The target is a type II toxin-antitoxin system RelE/ParE family toxin from Devosia.

Target sequence: MPLEINRSPKAERDAFSIWDYIAPHNPTAAEKMLRRIDKAIQMLAERPGNGRSYEEFGTGVRIFPVDNYMVFYRHSDTILTVIRILHAARDMTPDLFTD

Starting nanobody (binder), numbered sequentially: EVQLQASGGGLVQAGGSLRLSCAASGRTSSIRVTAWFRQAPGKEREFVTAINLVGGSTSYTDSVKGRFTISRDNAKNTVYLEMNSLKPEDTAVYYCATGNPLLPPGLLREDDLLYWGQGTQVTVSS

Predicted structure:
């Protein structure tokens, strides 16, 4: 049974930021990128262990790459929590993953 | 998991009206969007309309704008589709579907939705 998907407020804003970045140049590409990310999140709800563990960014934090973006998430037995969706070239610090 | 029950279809003459209902049960706290799709005989299933259950934003395919209205009653976990000025080309099985997609209602495709109802037949005679 797939986990229930919850996205943090920061992850929701990250998705908006990805759209805002790509869509002025190519709205079709922006939609395609968001759809690829969303399908990865759906797959992680079924197979939450598919991401790599990255405890240095927070307890229980896992990452999964989607093209130039990284999906940061945690999971319980019932819920997949998407913490952030960030560009892979961005400098990562633990404070990016606090609520 | 979420179960959806679509109802309200029937036979109506062109120019007539129908109201479809999509009642959700189960883990309804996990859903954020409800959409209606339709499939006419011999055709691919197509997007009709969707509503964001939290903010209430909506989207409609061009062929139904001004004639169809989607609305929600969150207390009853039910989404409605008011169909007015019906045309024979609106004849189809109407399916409701729900999920928590990352994309807004205006960009949804079939595979963005997780839970699907069994459909309800709408037939518009000329």
């Amino acid at each position: 049974m797939p986990l229930e998907i919850n996205r943090s407020p920061k992850a929701e804003r990250d998705a908006f930021s990805i759209w805002d970045y790509i869509a002025p140049h190519n709205p079709t590409a922006a939609e395609k990128m968001l759809r690829r990310i969303d399908k990865a999140i759906q797959m992680l709800a079924e197979r939450p262990g598919n991401g790599r563990s990255y405890e240095e960014f927070g307890t229980g934090v896992r990452i999964f790459p989607v093209d130039n973006y990284m999906v940061f998430y945690r999971h319980s037995d019932t819920i997949l929590t998407v913490i952030r969706i960030l560009h892979a070239a961005r400098d990562m610090t633990p404070d990016l993953f606090t609520d | 998991e979420v179960q959806l029950q679509a109802s309200g279809g029937g036979l109506v003459q062109a120019g007539g009206s129908l109201r479809l209902s999509c009642a959700a049960s189960g883990r309804t706290s996990s859903i954020r969007v409800t959409a209606w799709f339709r499939q006419a005989p011999g055709k691919e299933r197509e997007f009709v309309t969707a509503i964001n259950l939290v903010g209430g934003s909506t989207s409609y395919t061009d062929s139904v704008k001004g004639r169809f209205t989607i609305s929600r009653d969150n207390a009853k976990n039910t989404v409605y589709l008011e169909m007015n000025s019906l045309k024979p080309e609106d004849t189809a099985v109407y399916y409701c579907a729900t999920g928590n997609p990352l994309l807004p209602p205006g960009l949804l495709r079939e595979d963005d939705l997780l839970y699907w109802g069994q459909g309800t037949q709408v037939t518009v005679s000329s």

All structures and outcomes here come from computational prediction, not from measurement.

## Design 1: positions 29, 55 and 57

The binder edits are Ser29 to Phe in CDR1, with Gly55 to Val and Ser57 to Asn in CDR2. Together they are predicted to boost binding greatly. The starting nanobody has no reliable placement on the target, whereas now Phe29 lies against target Glu4, and Val55 and Asn57 against target Phe16. The added surface may anchor both loops, although no edit can be credited alone. This design becomes the incumbent, the basis for further edits.

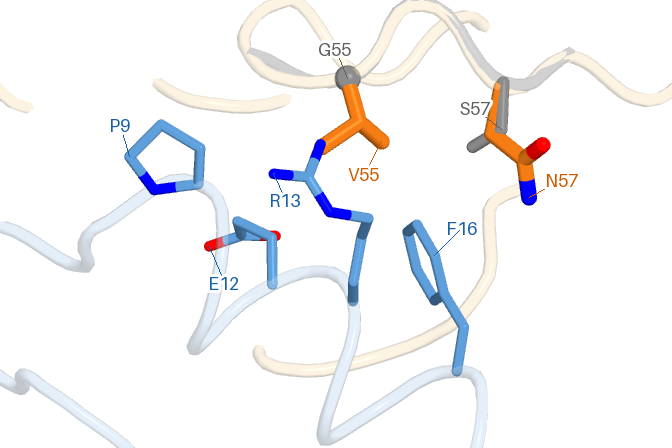
Gly55 to Val and Ser57 to Asn near target Glu12 and Phe16, with the old binder overlaid on the new pose (old side chains gray, new orange, target residues blue). Each close-up shows one of several predicted models, with close polar atoms joined by dashes; a bond that most other predictions lack is treated as absent in the text.

## Design 2: positions 102, 103 and 107

Changing Leu102 to Asn, Leu103 to Pro and Leu107 to Gln in CDR3 is predicted to diminish binding sharply. In the incumbent, Leu102 nestles among target Arg7, Ala15, Ile37, Asp38 and Ile85, its backbone hydrogen-bonded to Asp38. Leu103 meets target Arg35, and Leu107 target Trp19. The variant has no dependable pose, plausibly because it loses so much hydrophobic surface at once.

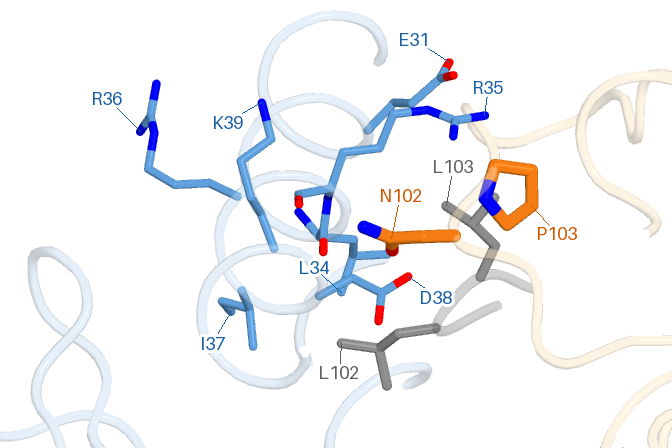
Leu102 to Asn and Leu103 to Pro, overlaid on the incumbent's pose, near target Arg35, Ile37 and Asp38.

## Design 3: position 52

With Asn52 to Val in CDR2, computed binding goes down steeply. Asn52 hydrogen-bonds to target Glu12 and rests against target Phe16, while valine only grazes them. Binder Arg32 gains a salt bridge to Glu12 but loses its hydrogen bond to target Asn6, and binder Pro101 loses its backbone bond to target Arg7. The amide may help position the whole interface.

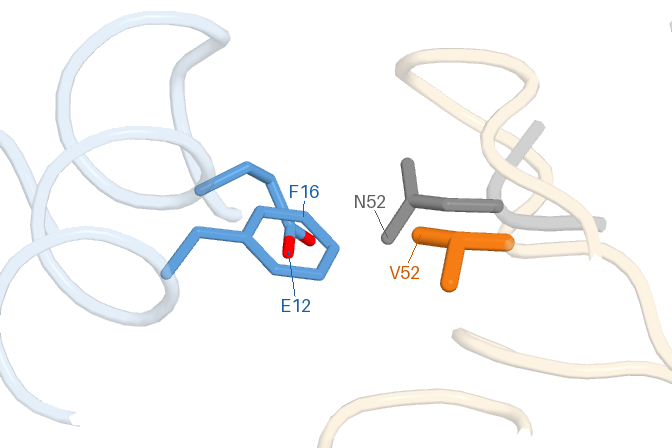
Asn52 to Val beside target Glu12 and Phe16.

## Design 4: position 109

Arg109 to Trp in CDR3 gives a design predicted to bind worse. The arginine forms a salt bridge with target Glu31, though it also sits near the like charge of target Arg35. Tryptophan makes little contact with either, suggesting that its rigid ring fits this charged patch poorly.

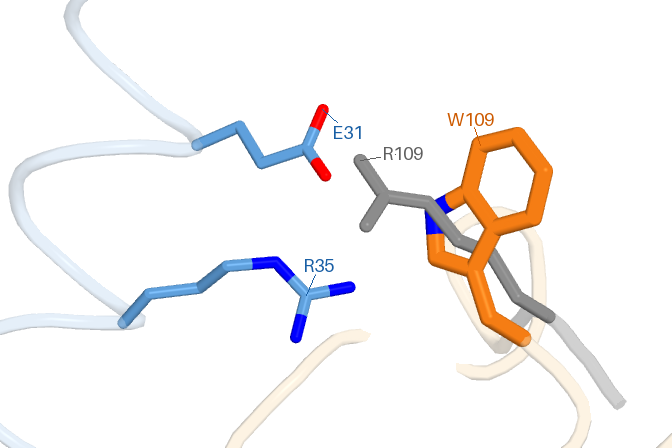
Arg109 to Trp with target Glu31 and Arg35.

## Design 5: position 101

After Pro101 to Gln in CDR3, the modelled interface deteriorates badly. The backbone hydrogen bond to target Arg7 survives, but binder Pro104 leaves target Phe16, and binder Arg32 approaches the positive Arg7. Proline's value may lie in holding the loop's shape.

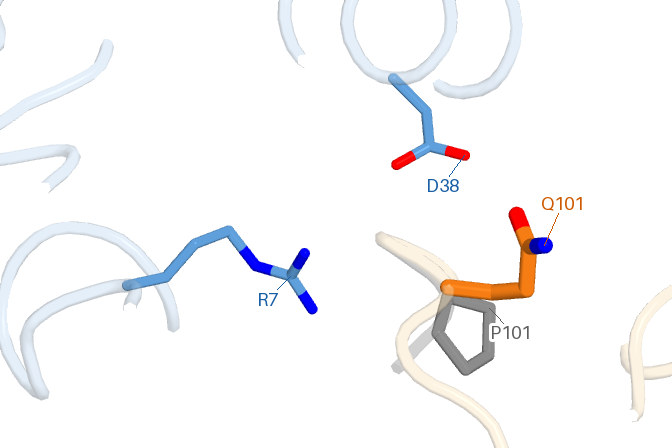
Pro101 to Gln near target Arg7 and Asp38.

## Design 6: position 100

Asn100 to Ser in CDR3 leaves computed binding about level, and the incumbent stays. Serine keeps the backbone hydrogen bond to target Arg7 but loses asparagine's side-chain bonds to Arg7 and the backbone of target Ile5. Those bonds appear dispensable, or are offset by a new salt bridge between binder Arg32 and target Glu12.

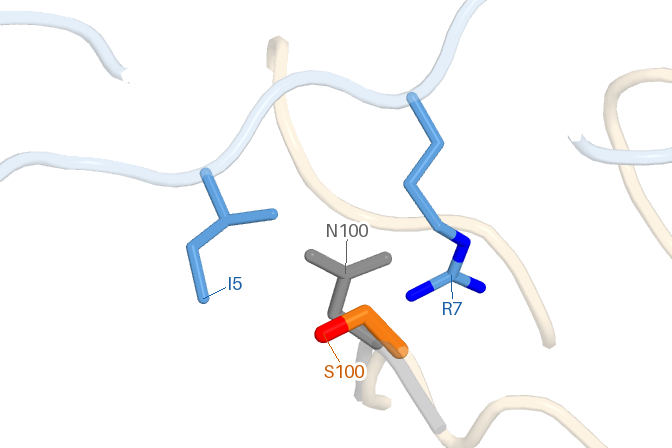
Asn100 to Ser beside target Ile5 and Arg7.

## Design 7: position 109

The edit Arg109 to Pro is predicted to diminish binding. Proline leans on target Arg35 but cannot bridge to target Glu31, and binder Pro105 gains contact with target Phe16. The backbone restriction may distort this stretch of CDR3.

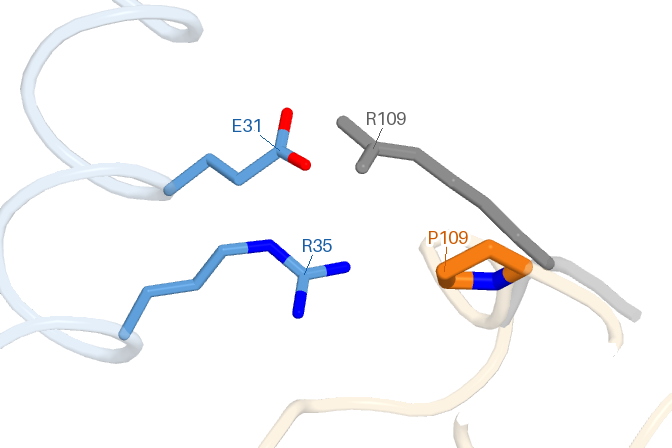
Arg109 to Pro with target Glu31 and Arg35.

## Design 8: position 100

With Asn100 to Asp, the nanobody is predicted to bind more weakly. Like serine, aspartate retains only the backbone bond to target Arg7, but here binder Ser30 also loses its hydrogen bond to target Glu4. Since serine is tolerated, the negative charge is a plausible cause, despite the nearby arginine.

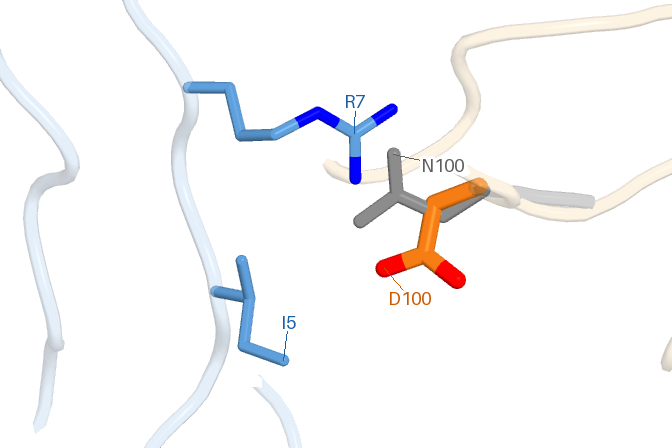
Asn100 to Asp beside target Ile5 and Arg7.

## Design 9: positions 32, 55 and 112

Arg32 to Tyr, Val55 to Ala and Asp112 to Trp, one edit in each CDR, are predicted to bind far worse in combination. In the incumbent, these positions respectively supply a hydrogen bond to target Asn6, packing against target Phe16 and a salt bridge to target Arg35. The variant cannot be placed reliably, and the individual costs remain unknown.

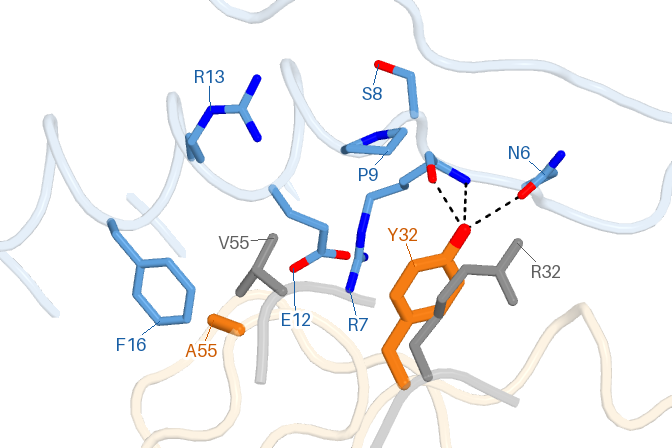
Arg32 to Tyr and Val55 to Ala near target Asn6, Glu12 and Phe16.

## Design 10: position 109

For Arg109 to Met, predicted binding is essentially unchanged, so the incumbent is retained. Methionine gives up the salt bridge to target Glu31 and merely brushes target Arg35, while binder Asn100 loses its bond to target Ile5. The bridge thus seems optional, perhaps because repulsion from Arg35 disappears with it. A flexible chain may be what tryptophan and proline lack.

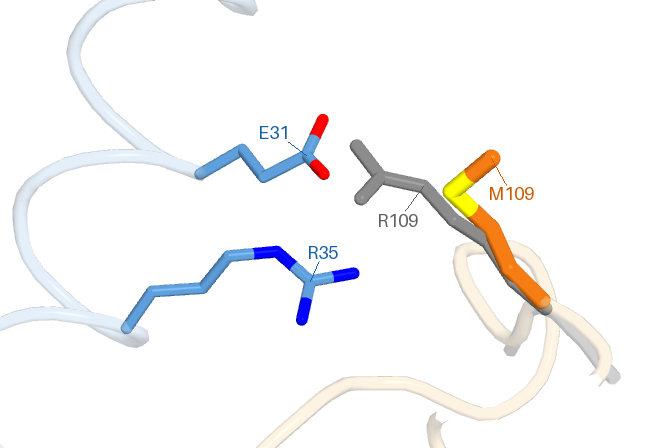
Arg109 to Met with target Glu31 and Arg35.

## Design 11: position 30

Computed binding goes down with Ser30 to Asp in CDR1. A hydrogen bond to target Glu4 gives way to two neighbouring negative charges, which probably repel.

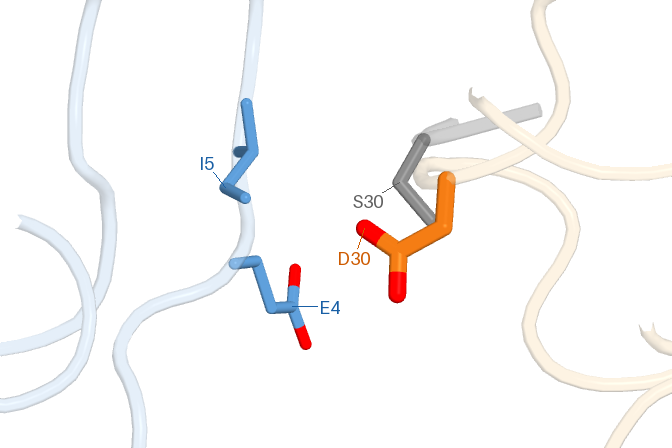
Ser30 to Asp next to target Glu4 and Ile5.

## Design 12: position 55

Val55 to Thr is predicted to diminish binding greatly. Valine sits against target Phe16, whereas threonine holds no lasting contact, and binder Pro104 also leaves that ring. The two side chains have nearly the same shape, so the result points to a need for nonpolar surface here.

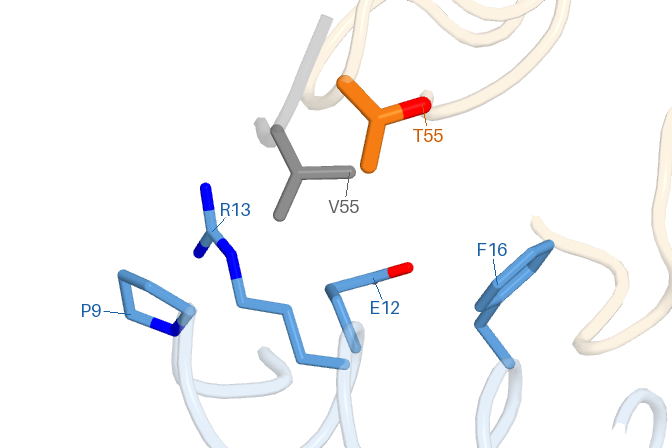
Val55 to Thr near target Glu12, Arg13 and Phe16.

## Design 13: positions 54, 55 and 101

With Val54 to Thr, Val55 to Leu and Pro101 to Trp, the modelled interface deteriorates severely. The incumbent's CDR2 valines cover target Pro9, Glu12 and Phe16, and its proline's backbone bonds to target Arg7. No convincing pose remains. Replacing Pro101 is already costly in design 5, so the other edits cannot be judged separately.

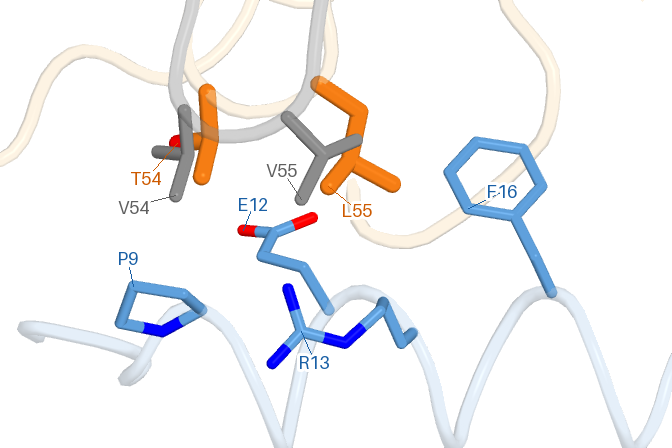
Val54 to Thr and Val55 to Leu near target Pro9, Glu12 and Phe16.

## Design 14: position 54

The Val54 to Asn design is predicted to bind worse. Asparagine preserves contact with target Pro9 and Glu12 and adds a hydrogen bond to the backbone of target Arg7. The contacts do not explain the decline, though partly burying an amide may cost more than the bond returns.

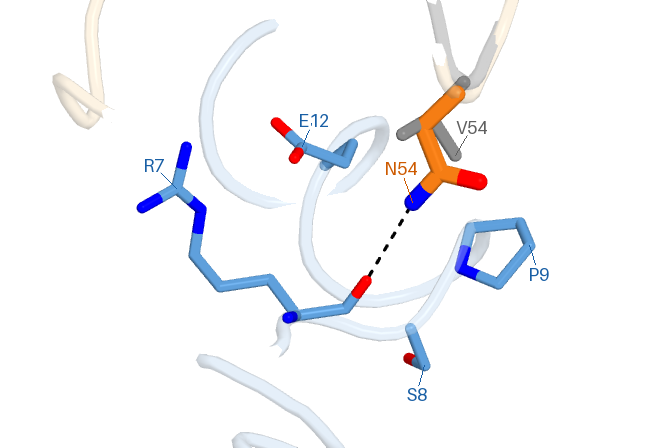
Val54 to Asn with target Arg7, Pro9 and Glu12.

## Design 15: position 107

Leu107 to Val is predicted to boost binding. Both residues lie against target Trp19. Binder Leu103 now reaches target Leu34, and binder Asn52 takes over packing on target Glu12 from Val54. The shorter side chain may let CDR3 settle closer. This design becomes the incumbent.

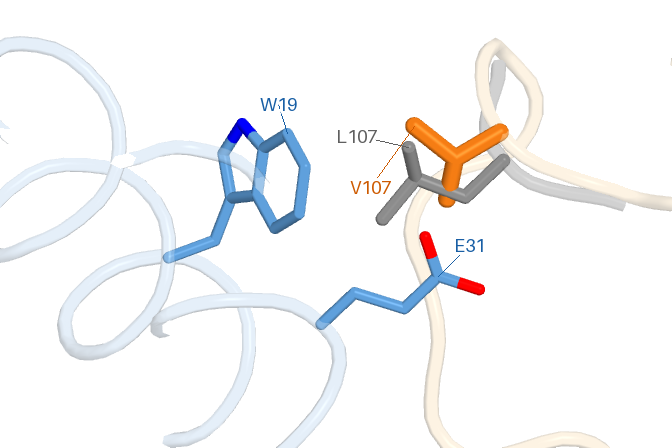
Leu107 to Val beside target Trp19 and Glu31.

## Design 16: positions 29, 54 and 107

Combining Phe29 to Asn, Val54 to Met and Val107 to Phe yields a nanobody predicted to bind more weakly. Asn29 largely loses the contact with target Glu4, while Met54 still meets target Pro9 and Phe107 target Trp19. Lost CDR1 packing or excess bulk at binder position 107 could contribute, but neither is isolated.

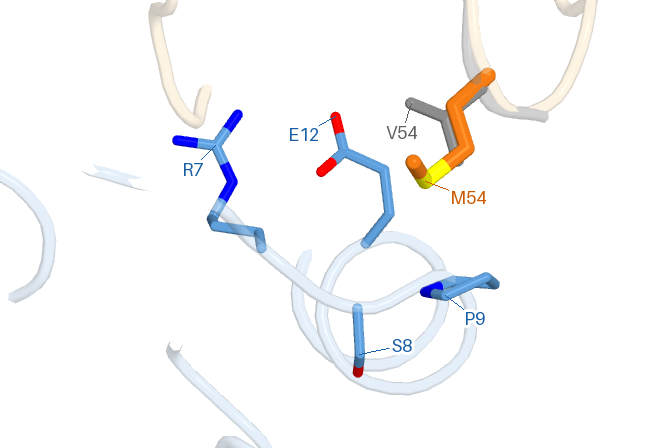
Val54 to Met near target Pro9 and Glu12.

## Design 17: position 52

Asn52 to Ile sends computed binding far down. Isoleucine keeps neither the hydrogen bond to target Glu12 nor the packing on target Phe16. As with valine, binder Arg32 and Pro101 lose hydrogen bonds to target Asn6 and Arg7, reinforcing the inference that the amide helps seat the loops.

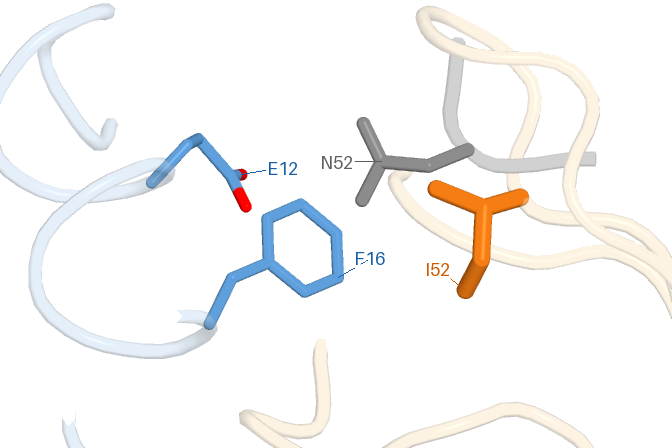
Asn52 to Ile beside target Glu12 and Phe16.

## Design 18: position 103

With Leu103 to Val, the modelled interface improves greatly. Valine stays on target Arg35 and cedes target Leu34 to binder Leu102. Binder Arg32 and Val54 gain packing on target Glu12, while binder Asn52 packs less and Asn100 loses its side-chain bond to target Arg7. The smaller residue may allow Leu102 to sit deeper. This edit is kept.

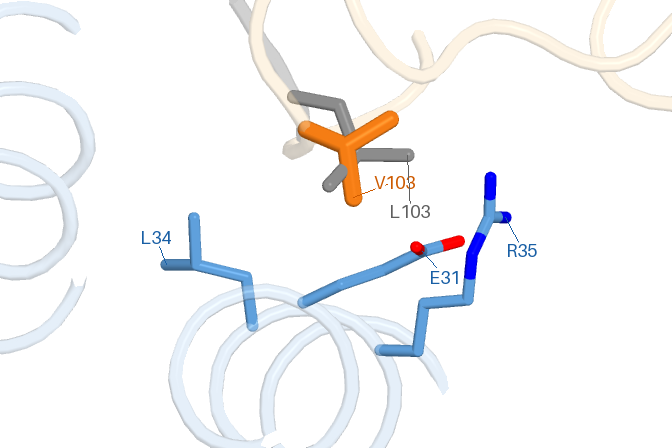
Leu103 to Val near target Glu31, Leu34 and Arg35.

## The resulting nanobody

Design 18 is the best overall and is predicted to bind far more tightly than the start, with a confidently modelled interface. It carries Ser29 to Phe, Gly55 to Val, Ser57 to Asn, Leu103 to Val and Leu107 to Val.

Final sequence: EVQLQASGGGLVQAGGSLRLSCAASGRTFSIRVTAWFRQAPGKEREFVTAINLVVGNTSYTDSVKGRFTISRDNAKNTVYLEMNSLKPEDTAVYYCATGNPLVPPGVLREDDLLYWGQGTQVTVSS

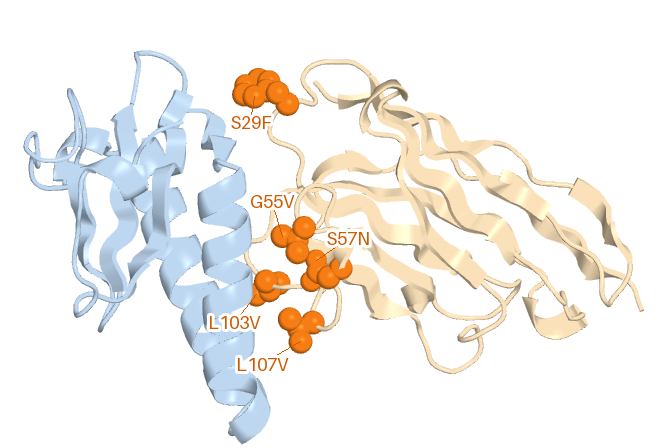
The final complex, with the target pale blue, the binder pale orange and side chains that differ from the start as orange spheres.

## What the predictions favor

In CDR3, the predictions favor compact hydrophobic residues: valines at 103 and 107, against target Arg35 and Trp19, alongside Leu102 among target Ala15, Leu34, Ile37 and Ile85. Binder Pro101 is worth preserving, while position 100 accepts Asn or Ser, and 109 accepts flexible Arg or Met. Binder Asp112 pairs with target Arg35, though its contribution is not tested alone.

In CDR2, they favor the amide of Asn52 facing target Glu12, with nonpolar valines at 54 and 55 covering target Pro9 and Phe16. In CDR1, neutral Ser30 suits target Glu4, and Phe29 and Arg32 add contacts around target Asn6, although these two are only edited in groups.

The models disfavor aspartate at binder positions 30 and 100, branched hydrophobic residues at 52, polar replacements at 54 and 55, loss of proline at 101, and Trp or Pro at 109.